The site on this anti-sigma factor antagonist from Peptostreptococcus posed a problem of mixed chemistry. Its largely helical surface combined aliphatic side chains and glycines with small hydroxyl groups, a lysine and an arginine. A binder had to cover the nonpolar parts without stranding polar groups away from both water and a partner. The candidate was a nanobody, altered by a script one mutant at a time, with each mutant made from the current lead and compared with it. None of these binders was made or assayed; all structures and outcomes were computed.

Target sequence: MSFGINSAYENDQQVWNVGLSGELDLSCSEELRMELNNNIESNLSDINIDMSKLKYIDSTGVGVIVGIMKNLRSKGKDIKILNARDNVKKIFNITGLDQIIKMEG

Starting nanobody: EVQLVESGGGLVQPGRSLTLSCAASGFIVLLDEMGWYRQAPGKQRELVAAIALARTKYADSVKGRFTISRDNAKNSIYLQMNSLRPEDTALYYCAKGDDVTGFGLREGSVDYWGQGTQVTVSS

In silico complex, binder last:
């Protein structure tokens, strides 16, 4: 399964809902970075990233998430990760990022 | 304000060990690429080791002897230097990049340097 990303802006809650699927590695990290930066540029708001369909993430993909978080936090917004599977959660836990990035579900 | 404070340098005999420390403030070390550079007299500054998230990279000349690590609770990085040789004599700098997706902390990507700590390996 190739990497997939879908974004939707929720006007009522003023938040981006972003769904990730497949495998996130070096080959698609720029696609993710561009999509999230475009979201920020069009509507500066918090971003919820649903990882329920994400099978795999490596350190390059995690790095993109961190970069977006730093951009959002410099502007008073934040990122939240939802429904990450156990293998994906472990990557954030091993690095210690689960102490910095809000993760639910 | 970003600050990088190195410590742990000194004069040691060949074959001995030292641990260098870099205490960081003004940012979270986990969120940036961090590393150690060194500069011997008359030489260009060279990368010794870099760490970004779970990845580490080493100069060929120190592989197997040096280990970089990070302590998130102390917001610090370390360089464990074993089996020291006279050619390891240098001023060692802590270095911070601004992109945690980097692969090896290129010198042009370093945005903050520590003042350096001297390591001298001599009989």
């Amino acid at each position: 399964m190739s990497f997939g990303i879908n974004s939707a802006y929720e006007n009522d809650q003023q938040v981006w809902n972003v769904g990730l699927s497949g495998e996130l590695d070096l080959s698609c990290s720029e696609e993710l970075r561009m999509e999230l930066n475009n979201n920020i540029e069009s509507n500066l708001s918090d971003i919820n990233i649903d990882m329920s369909k994400l099978k795999y993430i490596d350190s390059t993909g995690v790095g993109v998430i961190v970069g977006i978080m730093k951009n959002l936090r410099s502007k008073g917004k934040d990122i939240k990760i939802l429904n990450a599977r156990d293998n994906v959660k472990k990557i954030f836990n091993i690095t210690g990022l689960d102490q910095i990035i809000k993760m639910e579900g | 304000e970003v600050q990088l404070v190195e410590s742990g340098g000194g004069l040691v005999q060949p074959g001995r060990s030292l641990t260098l420390s870099c205490a960081a403030s003004g940012f979270i070390v986990l969120l940036d690429e961090m590393g150690w550079y060194r500069q011997a007299p008359g030489k260009q500054r060279e990368l010794v080791a870099a760490i970004a998230l779970a990845r580490t990279k080493y100069a060929d000349s120190v592989k197997g002897r040096f280990t970089i690590s990070r302590d998130n609770a102390k917001n610090s990085i370390y360089l464990q230097m074993n089996s020291l040789r006279p050619e390891d004599t240098a001023l060692y700098y802590c270095a911070k990049g601004d992109d945690v997706t980097g692969f090896g902390l290129r010198e042009g990507s370093v945005d903050y340097w520590g003042q350096g700590t001297q390591v001298t390996v001599s009989s």

In the starting model, the binder's CDR1 laid L30 against target T95, G96 and L97, and L31 against V66 and M69. Target K70 formed a backbone hydrogen bond with binder L31 and a salt bridge with binder D32. In CDR2, L53 rested on target V62, while R55 lay against S59 and hydrogen-bonded to it. Framework N72 bonded to the backbone of target T95. From CDR3, V100 covered target G63 and V66, and T101 also met G63.

## Mutant 1: L31D and R55Q

Against the starting design, L31D in CDR1 with R55Q in CDR2 likely lost heavily on binding. The mutant could not be placed reliably on the target, so its contacts were unknown. Aspartate would have brought a charge to target V66 and M69, where leucine had offered hydrocarbon, but disturbing the arginine's bond to S59 may also have mattered. Neither change was kept.

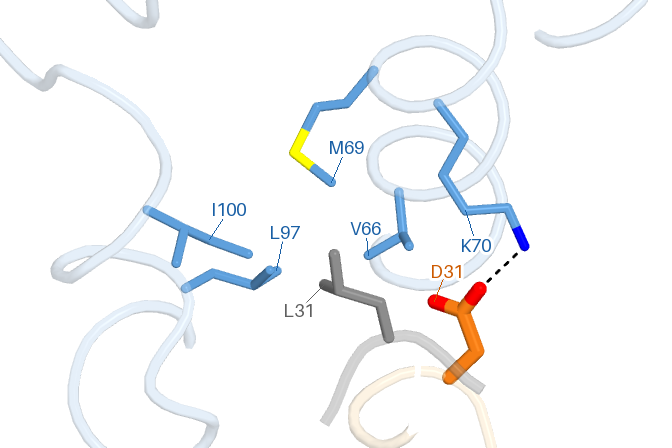
Binder change L31D near target V66, M69 and K70, with the old side chain gray, the new one orange and target residues blue. Only one of the repeated predictions is pictured each time, with dashes for its possible hydrogen bonds; some don't hold up in repeat predictions, and the text doesn't count them.

## Mutant 2: L30Q and L31F

Here L30Q and L31F, both in CDR1, were examined. Predicted binding was greatly diminished, and no dependable arrangement of the complex emerged. Glutamine put a polar amide where leucine had met target T95, G96 and L97, and phenylalanine may have been too broad for the space beside V66 and M69. Either could have been responsible, and both leucines stayed.

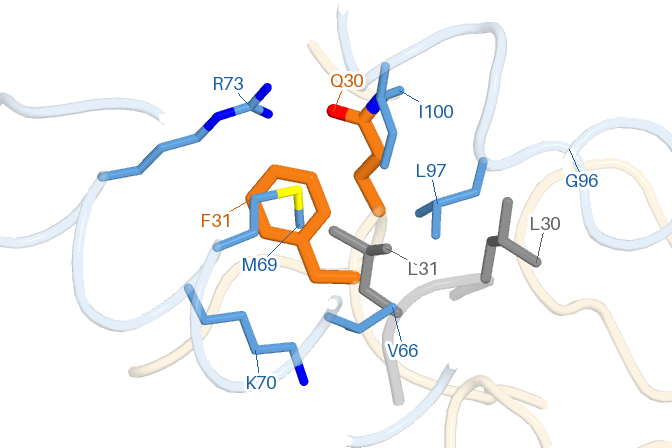
Binder changes L31F and L30Q, with target V66, M69, K70, G96 and L97.

## Mutant 3: F103I

What F103I in CDR3 did, in essence, was leave predicted binding as it was. The phenylalanine had only grazed target T60, and isoleucine made no lasting contact. The ring apparently contributed little, and the lead was unchanged.

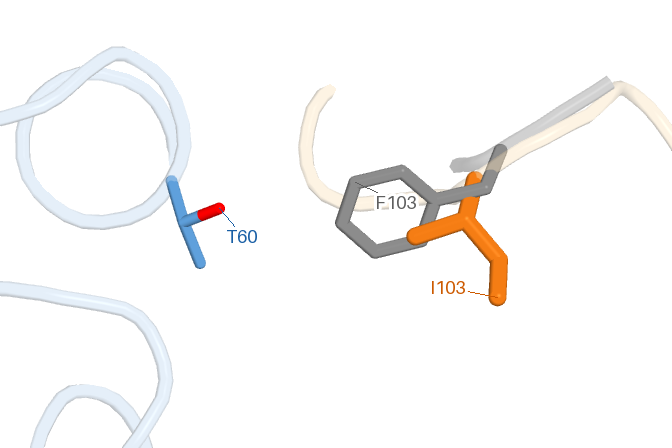
Binder change F103I beside target T60.

## Mutant 4: T101Y

Against the current lead, T101Y in CDR3 likely tied on binding. Threonine had rested on target G63, whereas tyrosine reached S29, R33 and V64 and hydrogen-bonded to E30. The wider reach brought no evident gain, perhaps because leaving G63 and stripping water from polar groups offset it. Threonine was retained.

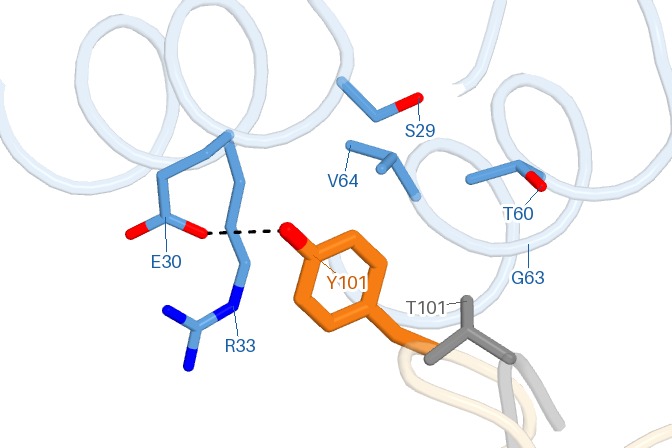
Binder change T101Y among target S29, E30, R33, G63 and V64.

## Mutant 5: A54L and D98W

This mutant combined A54L in CDR2 with D98W in CDR3. Predicted binding was enhanced, and it became the current lead. Alanine had scarcely reached target T95, while leucine settled against I91, I94 and T95, a patch well suited to an aliphatic side chain. Aspartate had only brushed target K70, while tryptophan lay against it and gained a backbone hydrogen bond with it. Lysine carries a run of methylene groups below its charge, and an indole ring can cover them. Both changes plausibly buried more nonpolar surface, although this comparison could not divide the credit.

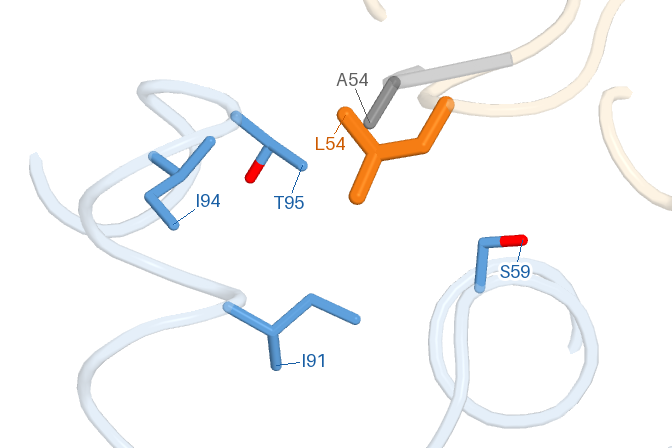
Binder change A54L with target S59, I91, I94 and T95.

## Mutant 6: D32T and V100N

The effect of D32T in CDR1 with V100N in CDR3 was to reduce predicted binding sharply. No trustworthy model of the complex resulted. Threonine could not reproduce the salt bridge to target K70, and asparagine offered an amide where valine had covered G63 and V66. Either loss might have sufficed, and the lead stood.

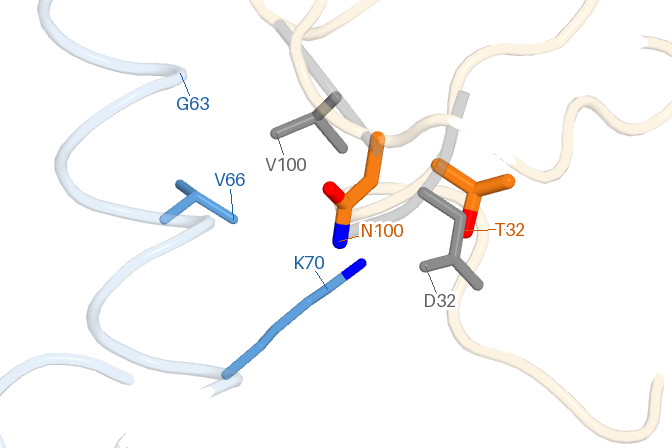
Binder changes V100N and D32T, with target G63, V66 and K70.

## Mutant 7: I28L and W98M

Compared with the current lead, I28L in CDR1 with W98M in CDR3 likely lost on binding. Either residue at position 28 only skimmed target I100. Methionine preserved the backbone hydrogen bond with target K70 but no longer lay against that residue, and binder L54 lost touch with target I91. The contacts pointed to the missing indole as the likelier cause, without proving it. Both changes were dropped.

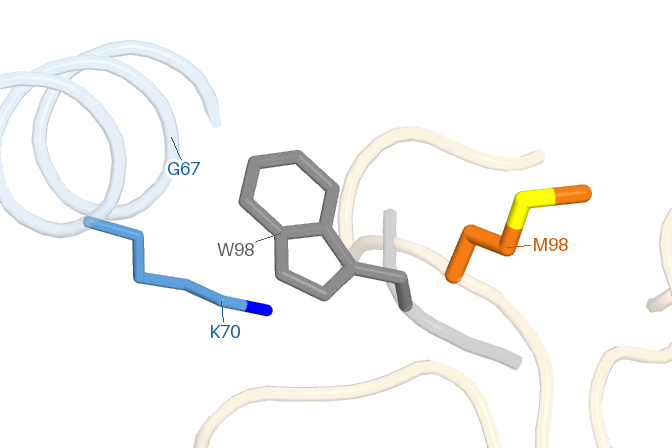
Binder change W98M near target G67 and K70.

## Mutant 8: L31W and W98Y

Here L31W in CDR1 was paired with W98Y in CDR3. Computed binding was much diminished, and the binder's placement became uncertain. Tryptophan may have crowded target V66 and M69, while tyrosine may have covered K70 less well than the indole. Like the earlier replacements of L31, this one had a companion change, so the blame could not be assigned. The lead remained.

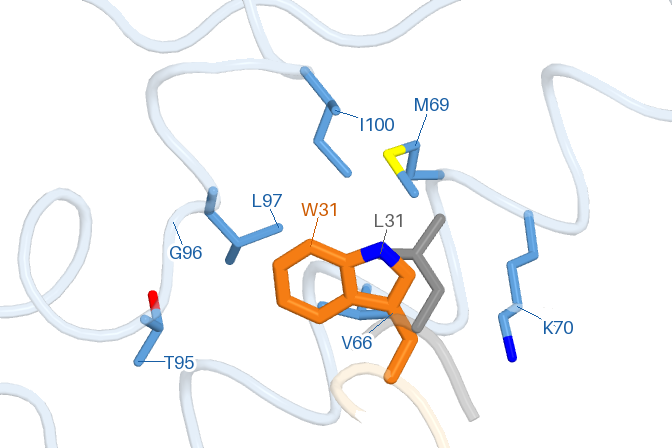
Binder change L31W with target V66, M69, K70, L97 and I100.

## Mutant 9: L30H and L53G

What L30H in CDR1 and L53G in CDR2 did was cut predicted binding severely. The mutant had no convincing bound position and was set aside. Histidine brought a polar ring to the position facing target T95, G96 and L97. Glycine removed the side chain that had covered V62 and could also have loosened the loop, so both changes probably weakened nonpolar contact.

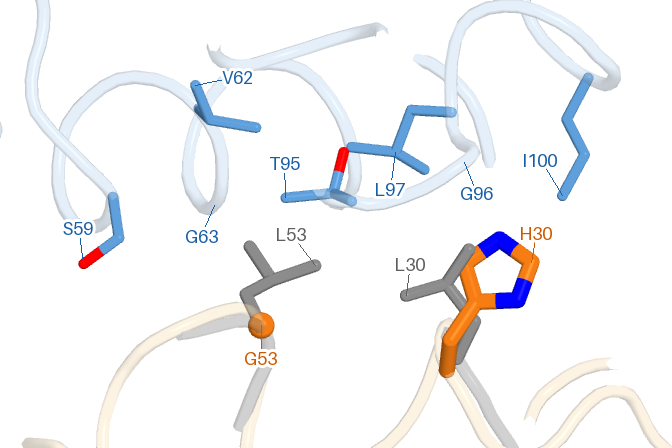
Binder changes L53G and L30H, laid onto the earlier design's pose, with target V62, T95, G96 and L97.

## Mutant 10: G108S

Against the current lead, G108S in CDR3 likely won on binding, and it was carried forward. Neither glycine nor serine touched the target consistently, so the contacts did not explain the gain. Serine allows fewer backbone conformations and might have steadied the loop, but that remained conjecture.

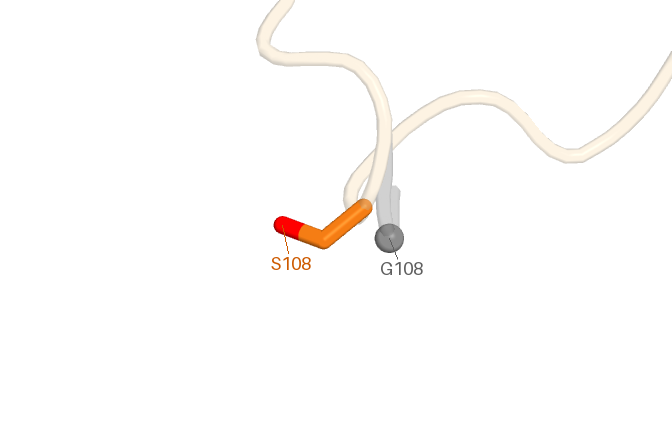
Binder change G108S, with no target residue near enough to be drawn.

## Mutant 11: L30V and T101S

Next came L30V in CDR1 with T101S in CDR3. Modelled binding was enhanced, and both entered the lead. Valine stayed against target T95 and L97 but gave up G96. Binder T101 had by now acquired a hydrogen bond to target R33 and lay against G63 and V64, and serine preserved all of this. Elsewhere, binder L53 gained contact with target T95, while binder I28 lost contact with I100. The smaller side chains may have let the loops seat differently, though neither change was tried alone.

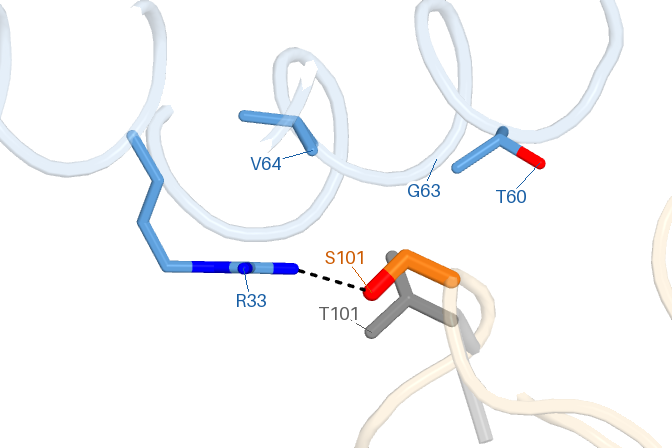
Binder change T101S with target R33, T60, G63 and V64.

## Mutant 12: W98S and D99Y

Together, W98S and D99Y in CDR3 reduced expected binding by a large margin and were discarded. Serine kept the backbone hydrogen bond with target K70 but lost the packing that tryptophan had supplied. Binder D99 had been in marginal contact with target R33, and tyrosine found no stable partner. Binder S101 also drew away from target V64. As with methionine at position 98, the backbone bond seemed insufficient by itself.

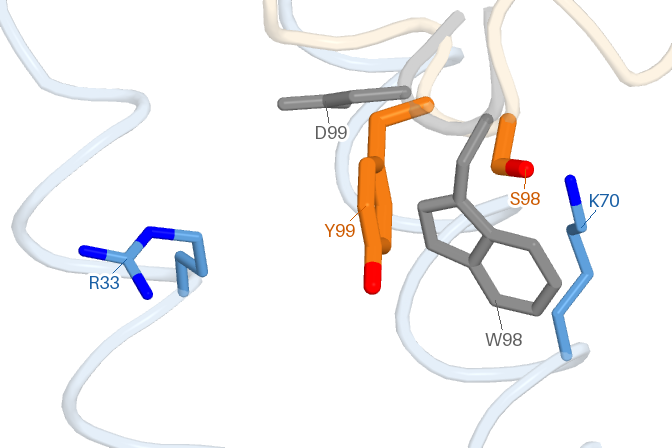
Binder changes W98S and D99Y, with target R33 and K70.

## Mutant 13: L53I and S101T

Set against the current lead, L53I in CDR2 with S101T in CDR3 likely lost badly on binding. Isoleucine still met target S59 and V62 but not T95, and threonine still met G63 and V64 but lacked the hydrogen bond to R33. Threonine had made that bond in an earlier lead, so it was not inherently unsuitable. Branching close to the backbone may have fitted poorly in this particular combination, and neither change was kept.

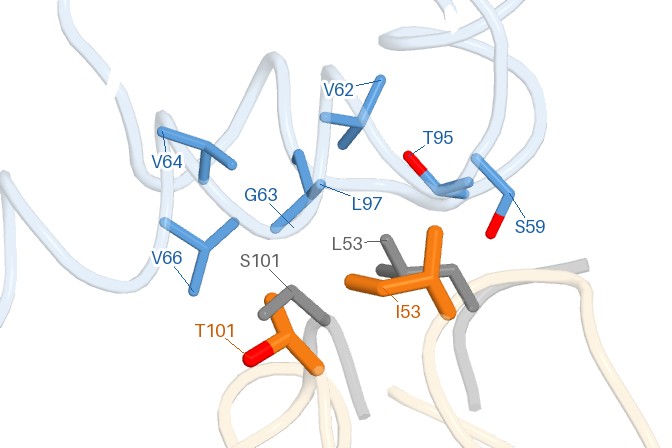
Binder changes L53I and S101T, with target S59, V62, G63, V64 and T95.

## Mutant 14: G102T

Here G102T in CDR3 was examined alone. Predicted binding was greatly diminished, and glycine stayed. Neither residue held a contact with the target, and binder R55 even gained a hydrogen bond to target T60, so the contacts left the loss unexplained. The loop may have needed a backbone geometry that glycine adopts easily and threonine does not.

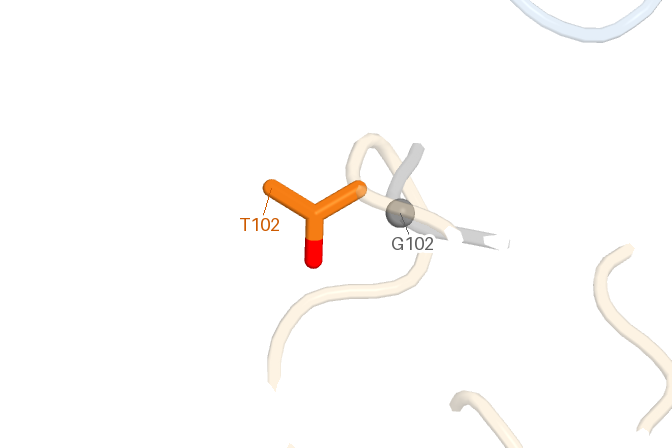
Binder change G102T, with no target residue close enough to appear.

## Mutant 15: D32Q and V100L

What D32Q in CDR1 and V100L in CDR3 did was lower computed binding steeply. Glutamine replaced the salt bridge to target K70 with a hydrogen bond, and leucine met V66 but no longer G63. Binder W98 also lost both its packing and its backbone bond with K70, and binder L54 left target I91. Weaker charge pairing, extra bulk over the target's glycine, or both may have shifted the interface. The lead was retained.

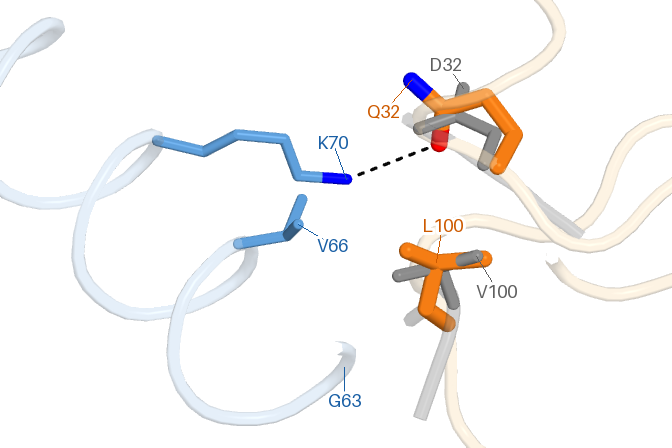
Binder changes V100L and D32Q, with target G63, V66 and K70.

## Mutant 16: W98D

Against the current lead, W98D in CDR3 likely lost on binding by a wide margin and was not adopted. Aspartate kept the backbone hydrogen bond with target K70 and added a salt bridge, but the packing against that lysine disappeared, as did the contact of binder S101 with target V64. This single change isolated the value of tryptophan over aspartate. A charge pair must pay for shedding water, and with binder D32 already paired to K70, covering the lysine was probably worth more.

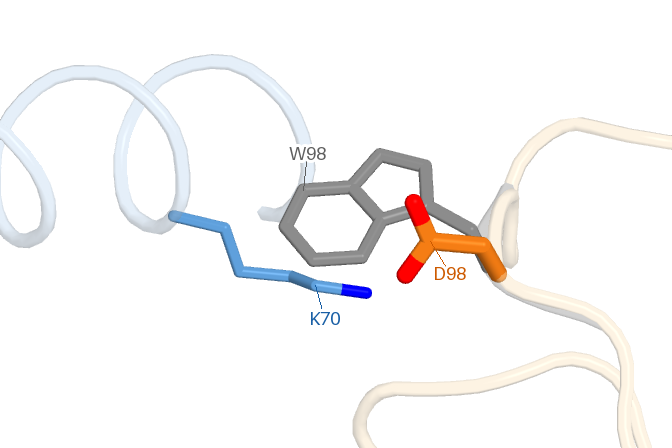
Binder change W98D beside target K70.

## The resulting design

The best design was mutant 11, which carried L30V, A54L, D98W, T101S and G108S. It was predicted to bind far better than the starting nanobody, and its interface was modelled with confidence.

Final nanobody: EVQLVESGGGLVQPGRSLTLSCAASGFIVVLDEMGWYRQAPGKQRELVAAIALLRTKYADSVKGRFTISRDNAKNSIYLQMNSLRPEDTALYYCAKGWDVSGFGLRESSVDYWGQGTQVTVSS

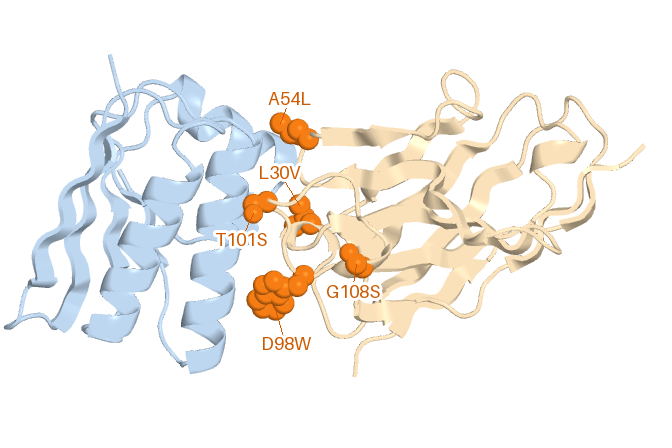
The whole final complex, with the target pale blue, the binder pale orange and side chains that differ from the start as orange spheres.

The predictions favored aliphatic side chains of moderate size over the target's nonpolar surface. Binder V30 met target T95 and L97, L31 met V66, M69, K70 and I100, and V100 met G63 and V66. In CDR2, L53 covered target S59, V62 and T95, while L54 covered I91, I94 and T95. Target K70 was best served by a carboxylate at binder position 32, an indole at 98 and backbone hydrogen bonds with 31 and 98. A small hydroxyl residue at binder position 101 bonded to target R33, with binder N72 bonding to the T95 backbone and binder R55 resting on S59. Away from direct contact, the models preferred glycine at 102 and serine at 108.

The clearest things to avoid, each tried alone, were aspartate in place of W98 and threonine in place of G102. On the weaker evidence of paired changes, the predictions also disfavored polar residues at 30, charged or aromatic residues at 31, loss of the charge at 32, glycine or isoleucine at 53, and a polar or larger residue at 100.